# A minibinder against the SurA N-terminal domain from Leptospira

## The starting design

The target is a SurA N-terminal domain protein from Leptospira, and the binder is a helical miniprotein of 68 residues.

Target sequence: MNSEQTDLKNRFLTGMFVFLFFLRPTHAAESLNRVIATVGTVSISELDLDDATEKYNRLQKHLKHEDYRKSFRTRIIDFLIDRAIVDVVAEEESIQVNEQRVDSEIEKRMEVMGITNRKQFEKTMETSSGMPFELWVTELPYQIKKDNYFS

Starting binder: SDDDEEDKKTALALFLGTQQDAFGLFFDPDELKKMSDEELEATFRKAFGDGPSPKAMKLLVEAFRASQ

Computed backbone of the complex, before any changes:
Amino acid sequence: MNSEQTDLKNRFLTGMFVFLFFLRPTHAAESLNRVIATVGTVSISELDLDDATEKYNRLQKHLKHEDYRKSFRTRIIDFLIDRAIVDVVAEEESIQVNEQRVDSEIEKRMEVMGITNRKQFEKTMETSSGMPFELWVTELPYQIKKDNYFS
Amino acid sequence: SDDDEEDKKTALALFLGTQQDAFGLFFDPDELKKMSDEELEATFRKAFGDGPSPKAMKLLVEAFRASQ
């Protein structure tokens, strides 16, 4: 009777100890989401850099050759600054890009390519970019803003 | 012709898929603008491999130039 109750308590305590061990926080994983650059009212953070690095690393792996003088991190920072400049200018010029503008741009690109099936278009962009279409499409607002202002 | 259409689709897929402005992440823009069309075609061939036809690569160069 005591050995059974003691055994159940030991299994519970062992299970709880193992569970707590797997749930303990990692102090090395804590980071500050600091601002690394500012363009007008637009801030670029470490999180923005991490997200962009993850996205463009897919395209980097897809390409078989690249020719660079700067580190990949520096090139991504410069690219994010250029995008922030476009965002500031678009705001000043009241250029707004909603979902309907993005869908219209997709339709135009499908028409230019002679592709009528949306799924076929999405797969083609995924194959060419090495990234999911949902990620690929996040570039379109920037390109629409840039084309509207700098054309 | 059907071959011409396929080459256009291939060039547009590569151009639109790589998100034209992202080329500067992978190729030095100052070097690209100094290149002849033949040099630029060779640069893109290295990046995209042997799958695209020579005509598709020329159309890709034309699309890139038009976007600058």

All structures and effects on binding described here come from a predictive model, and none is measured.

Binder helix 1 rests L12 and L16 against a target patch that includes V112, M113 and M125. Helix 2 sets L25 against target Y56, R75, I76 and F79, and F26 against L59, Q60, L63 and F72. Binder D21 and D28 form salt bridges with target K146 and R69, respectively. Each mutant is built on and compared with the baseline, the best design so far.

## Helix 1 and the end of helix 2

L16Q+F27Y reduces predicted binding. Binder L16 packs against target R109, M113 and M125, whereas glutamine finds no stable partner, and helix 1 loses its hydrogen bonds to target W136. Y27, in the loop after helix 2, bonds to the backbone of target H62, apparently without compensating.

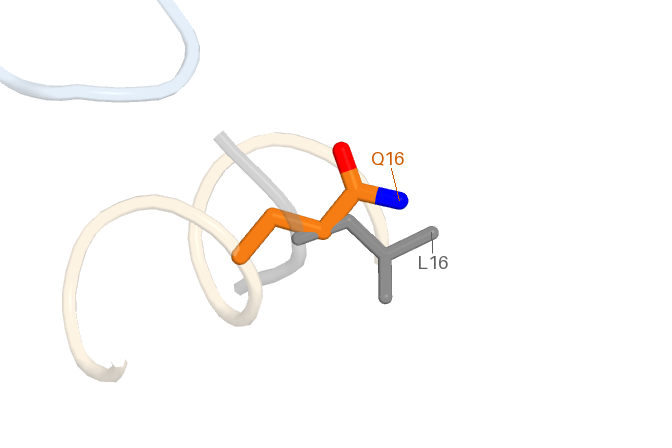
L16Q, with the old binder laid onto the new pose and no target residue near enough to draw; close-ups show old side chains in gray, new ones in orange and target residues in blue. In every panel, a dashed line is a polar contact in that particular model; the description keeps to bonds found in a majority of the models.

L12I+A13E+F26Y ranks lower. The binder adopts a different pose in which I12 and E13 make no lasting contact, and Y26 retains only target L59 from the phenylalanine's pocket. The added charge or hydroxyl may suit these largely nonpolar surfaces poorly.

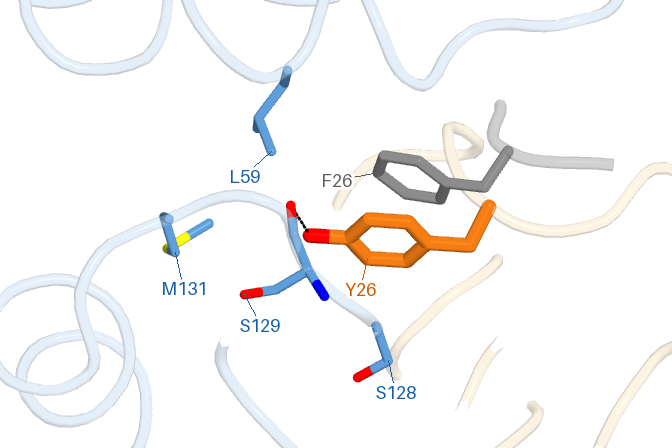
F26Y near target L59, S128, S129 and M131, with the old binder laid onto the new pose.

With A13L+T18G+E31D, predicted binding is greatly reduced. The model cannot place the binder reliably, so contacts offer no explanation. Glycine removes the side chain that meets target L59 and may loosen helix 1, while binder E31 has no regular contact to lose.

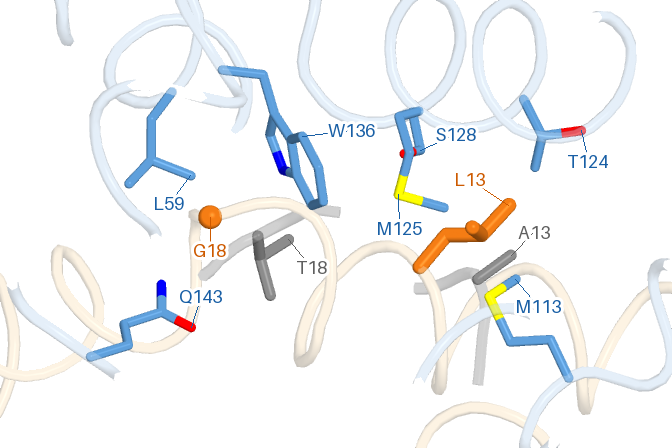
A13L and T18G near target L59, M125, S128 and W136.

G17V+F27Y improves predicted binding and becomes the baseline. Valine gives up the glycine's backbone hydrogen bond to target W136 but packs against M131, and tyrosine bonds to the backbone of target K64, which phenylalanine's ring cannot do. Along helix 1, binder K9, A13 and L14 now pack against target I115, M125 and S128, respectively, as some earlier contacts lapse. Added nonpolar packing and the new hydroxyl may both contribute.

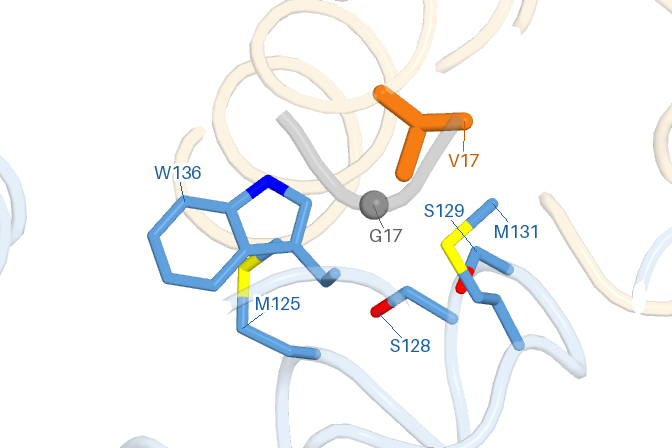
G17V among target M125, S128, S129, M131 and W136.

## Around the junction of helices 1 and 2

K9R+A22L ranks far lower. The pose changes, and arginine loses the lysine's contact with target I115. Binder A22, in helix 2, sits against target Y56, F79 and E139, whereas leucine reaches only M131. Its shape may fit this site poorly, though K9R could also be responsible.

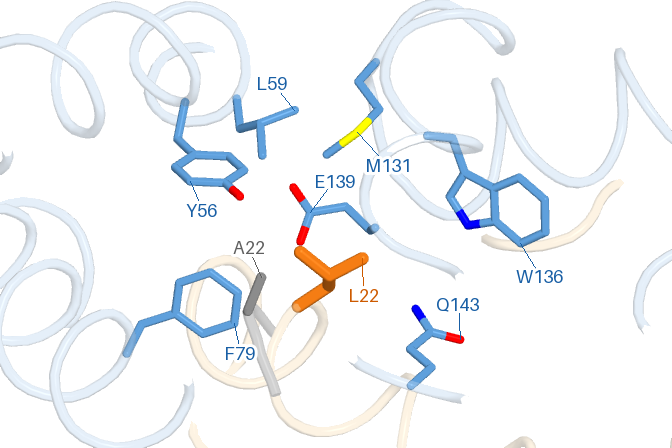
A22L near target Y56, F79, M131 and E139.

L16Q+Q20S leaves predicted binding essentially unchanged and is not kept. On this baseline, Q16 preserves the leucine's packing and adds a hydrogen bond to target R109, so its behavior seems to depend on how helix 1 sits. Serine loses the bond from binder Q20 to the target W136 backbone, while binder D21 and A22 gain backbone hydrogen bonds to target E139. Gains and losses appear to cancel.

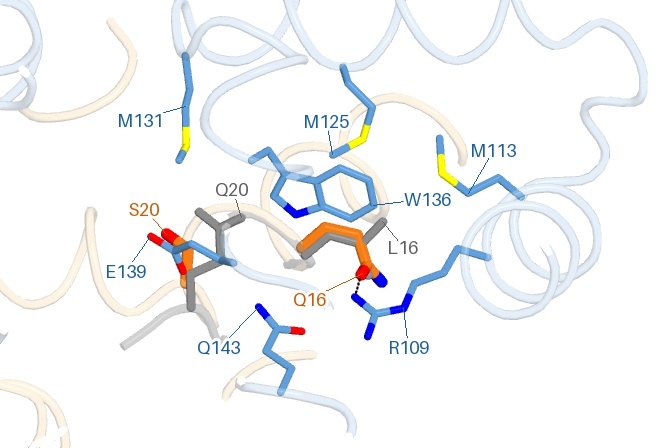
L16Q and Q20S near target R109, M125, W136 and E139.

L16Q+Q20S+A22I ranks higher, and all three substitutions enter the baseline. Q16 again bonds to target R109, and S20 rests against E139. Isoleucine keeps the alanine's contacts with target Y56, F79 and E139 and extends to M131 and L135. Because only A22I separates this mutant from the previous one, it accounts for the gain in this background, probably by filling a hydrophobic pocket more completely.

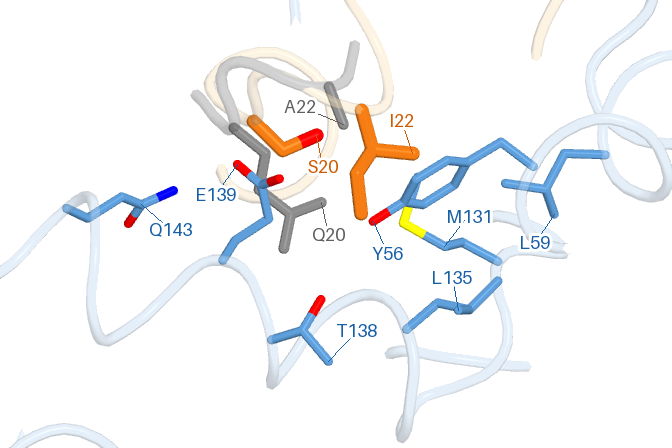
A22I and Q20S near target Y56, M131, L135 and E139.

L12F+I22F is expected to hurt binding severely. F12 contacts target M113 just as leucine does, but F22 loses target F79, L135 and the backbone hydrogen bond to E139. Binder V17 and F48 also leave target S129. A rigid ring may fit the pocket less well than isoleucine.

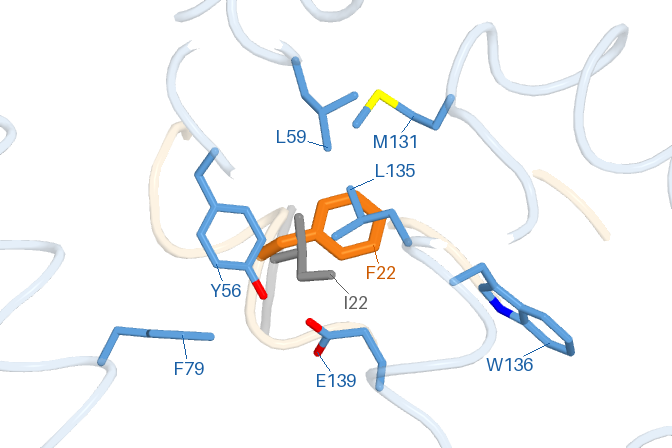
I22F among target Y56, F79, M131, L135 and E139.

Predicted binding falls sharply with D21E+K46Q. The longer acid keeps the salt bridge to target K146 but lies near target D82 instead of E139, exchanging one like-charged neighbor for another. Binder I22 loses its backbone bond to E139, and Q46, in helix 4, gains packing against target E66. These modest changes do not readily explain so large a drop.

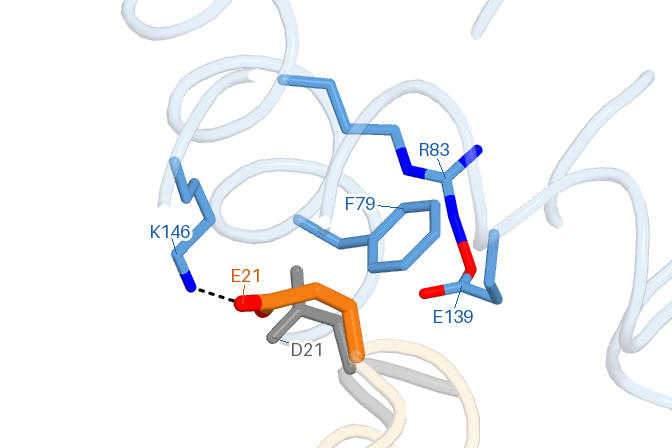
D21E near target F79, R83, E139 and K146.

S20N+I22F+F48A also ranks far lower. N20 only grazes the target, and F22 reaches target L59 and L63 but again lacks L135 and the bond to E139. Alanine removes the packing of binder F48, in helix 4, against target L63 and S129. A new salt bridge from binder D21 to target R83 evidently does not offset these losses.

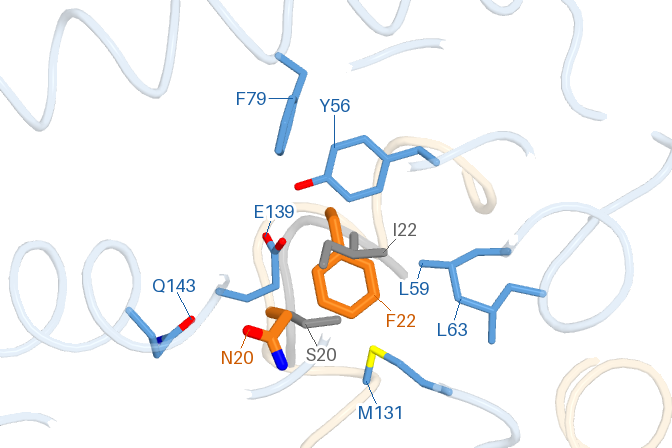
I22F and S20N near target Y56, L59, L63, F79 and E139.

## Helix 2 and its flanking contacts

G24V+L25K reduces predicted binding. Valine loses the glycine's backbone hydrogen bond to target Y68. Lysine forms a salt bridge with target D82 but abandons the leucine's packing against Y56, R75 and I76. An ion pair may be a poor exchange for that hydrophobic burial.

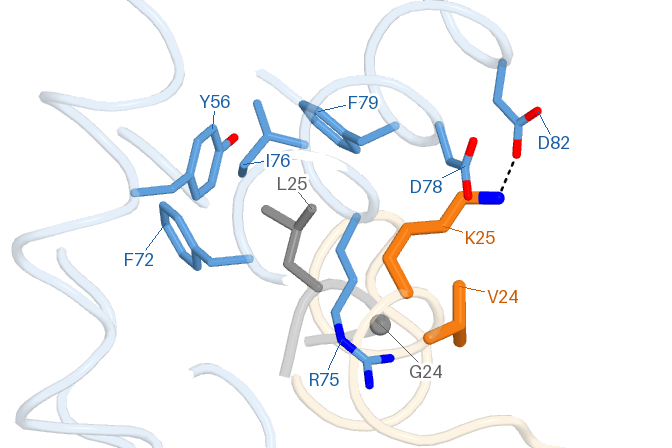
L25K and G24V near target Y56, R75, I76, F79 and D82.

For L14P+Y27D, predicted binding is far weaker, and no reliable pose emerges. Proline probably disrupts helix 1 where L14 meets target S128 and S129. Aspartate is likely too short to reproduce the bonds from binder Y27 to the target L63 and K64 backbone.

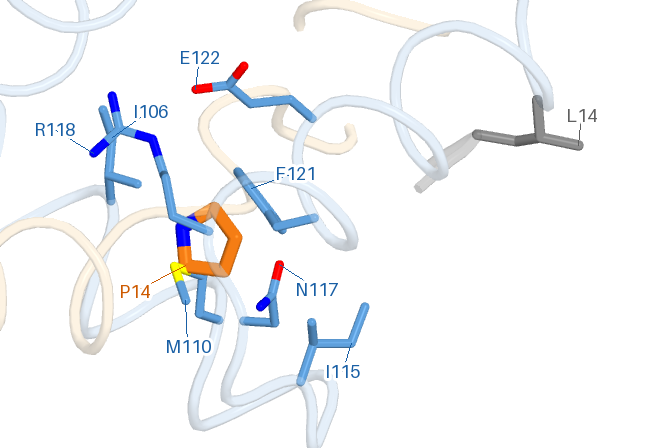
L14P laid onto the earlier design's pose, with target I115, R118, F121 and E122.

Q16I+F26Y ranks far below the baseline. Isoleucine packs against target R109, M125 and W136 but cannot form the glutamine's hydrogen bond to R109. Y26 keeps the phenylalanine's contacts and adds a bond to the target Y56 backbone. The lost bond or a buried hydroxyl could be costly, but the contacts explain little of the drop.

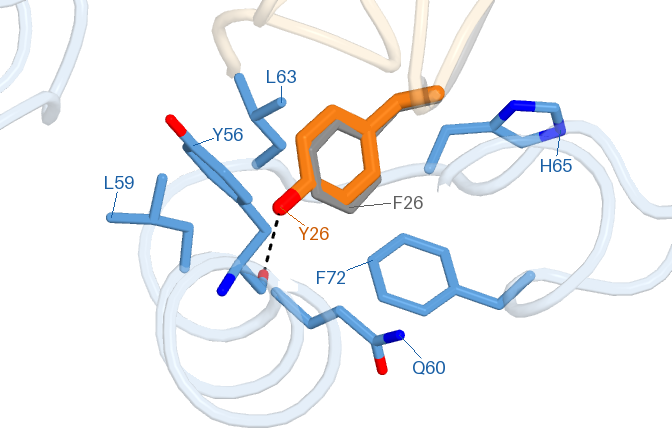
F26Y among target Y56, L59, Q60, L63 and F72.

L12A+F23L is expected to hurt considerably. Alanine still touches target M113, and binder position 23 has no stable target contact before or after. Binder S20 and D21 lose contacts with target E139, which suggests an indirect effect on how helix 2 sits.

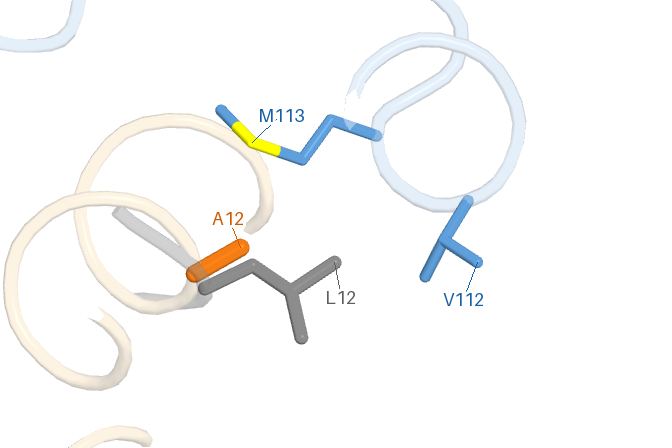
L12A beside target V112 and M113.

F26G+Y27Q+K46R greatly reduces predicted binding. Glycine empties the pocket lined by target L59, Q60, L63 and F72, glutamine loses the tyrosine's hydrogen bonds, and R46 stays peripheral. The pose shifts, plausibly because both aromatic anchors are gone.

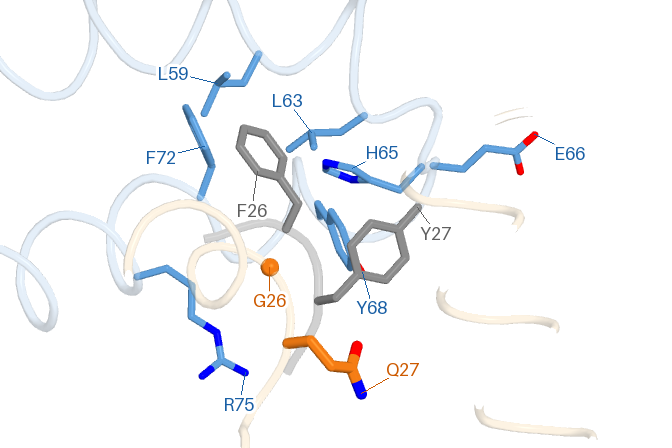
F26G and Y27Q near target L59, L63, H65, F72 and R75.

S20H+F26L+P52H ranks lower. The histidines add hydrogen bonds to target W136 and the S128 backbone, and L26 stays in the phenylalanine's pocket, gaining target Y56 and H65 but losing F72. Binder I22 slips from target Y56 and M131 toward K55 and L59. The new bonds may not repay this disturbed packing.

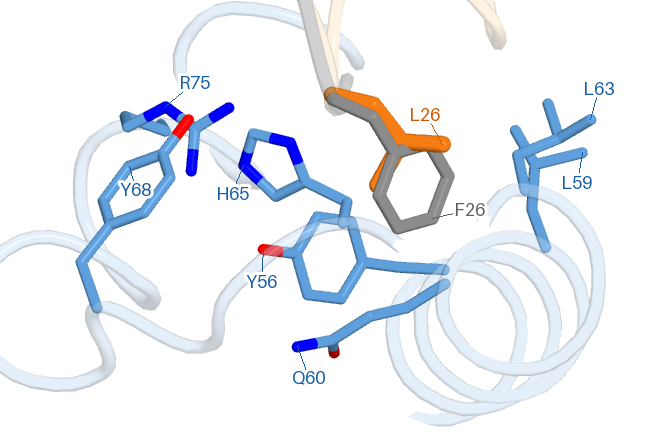
F26L near target Y56, L59, Q60, L63 and H65.

## Helix 1 and the loop at Y27

Predicted binding is much reduced by L12K+A13F+V17A. No dependable pose is found, so the cause is uncertain. The substitutions bring a charge beside target M113 and a bulky ring beside M125, and trim the side chain that meets S129 and M131.

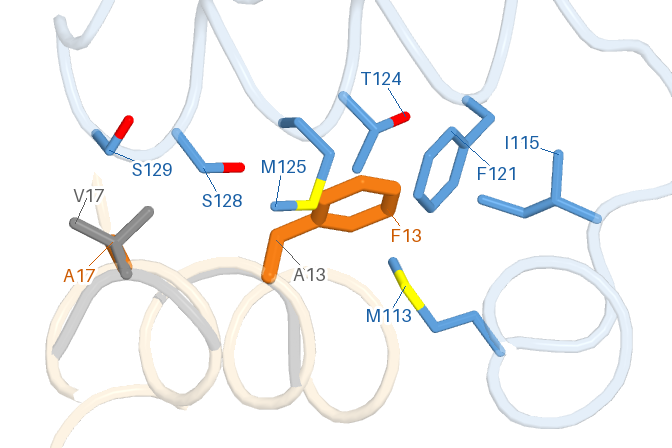
A13F and V17A laid onto the earlier design's pose, near target M113, F121, M125 and S129.

T10L+Y27Q ranks far lower. Leucine gains packing against target S128, but glutamine only brushes L63 and H65, losing the tyrosine's hydrogen bonds and packing. The loop probably needs the reach and ring of Y27, although its replacement is never tested alone.

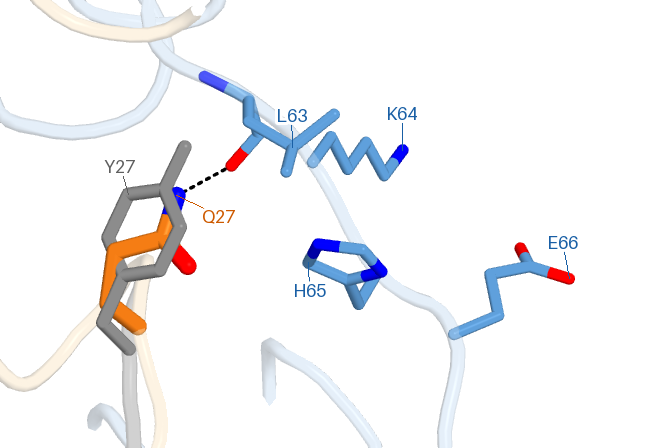
Y27Q beside target L63, K64, H65 and E66.

L12Q+A13I leaves predicted binding about the same, and the baseline stands. Glutamine keeps the contact with target M113, and isoleucine extends beyond M125 to I115, F121 and T124, so position 13 can accept some bulk. Binder Q16 leaves target M125 and I22 loses its backbone bond to E139, perhaps canceling the gain.

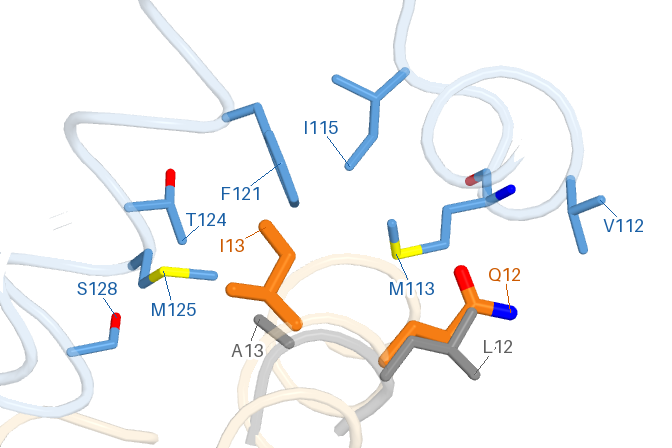
A13I and L12Q near target M113, I115, F121, T124 and M125.

## What the predictions favor

The best design carries L16Q+G17V+Q20S+A22I+F27Y. It ranks far higher than the start, and its interface is predicted with confidence.

Final binder: SDDDEEDKKTALALFQVTQSDIFGLFYDPDELKKMSDEELEATFRKAFGDGPSPKAMKLLVEAFRASQ

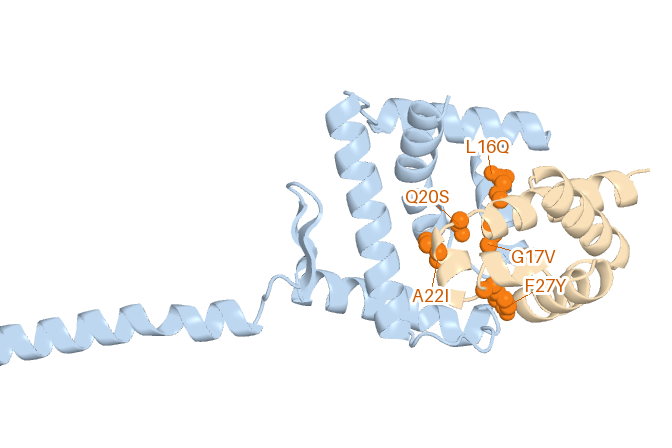
The final complex, with the target pale blue, the binder pale orange and side chains that differ from the start as orange spheres.

The predictions favor a hydrophobic core on binder helix 2, with I22 against target Y56, F79, M131 and L135, L25 against Y56, I76 and F79, and F26 among L59, L63 and F72. The evidence is clearest for isoleucine at 22. Elsewhere it rests on combined substitutions and modelled contacts.

Around this core, the model favors V17 against target M131, F48 against L63, and side chains at 12 and 13 that pack against M113 and M125. Polar groups fit where they have partners: binder Y27 with the target L63 and K64 backbone, D21 with K146, and Q16 with R109, although leucine also serves at 16.

Substitutions to avoid, each seen only in lower-ranking combinations, are leucine or phenylalanine at 22, lysine at 25, replacement of F26 or Y27, and proline, glycine or new charges on the contact face of helix 1. An added hydrogen bond or salt bridge is not expected to help if it costs the core its packing.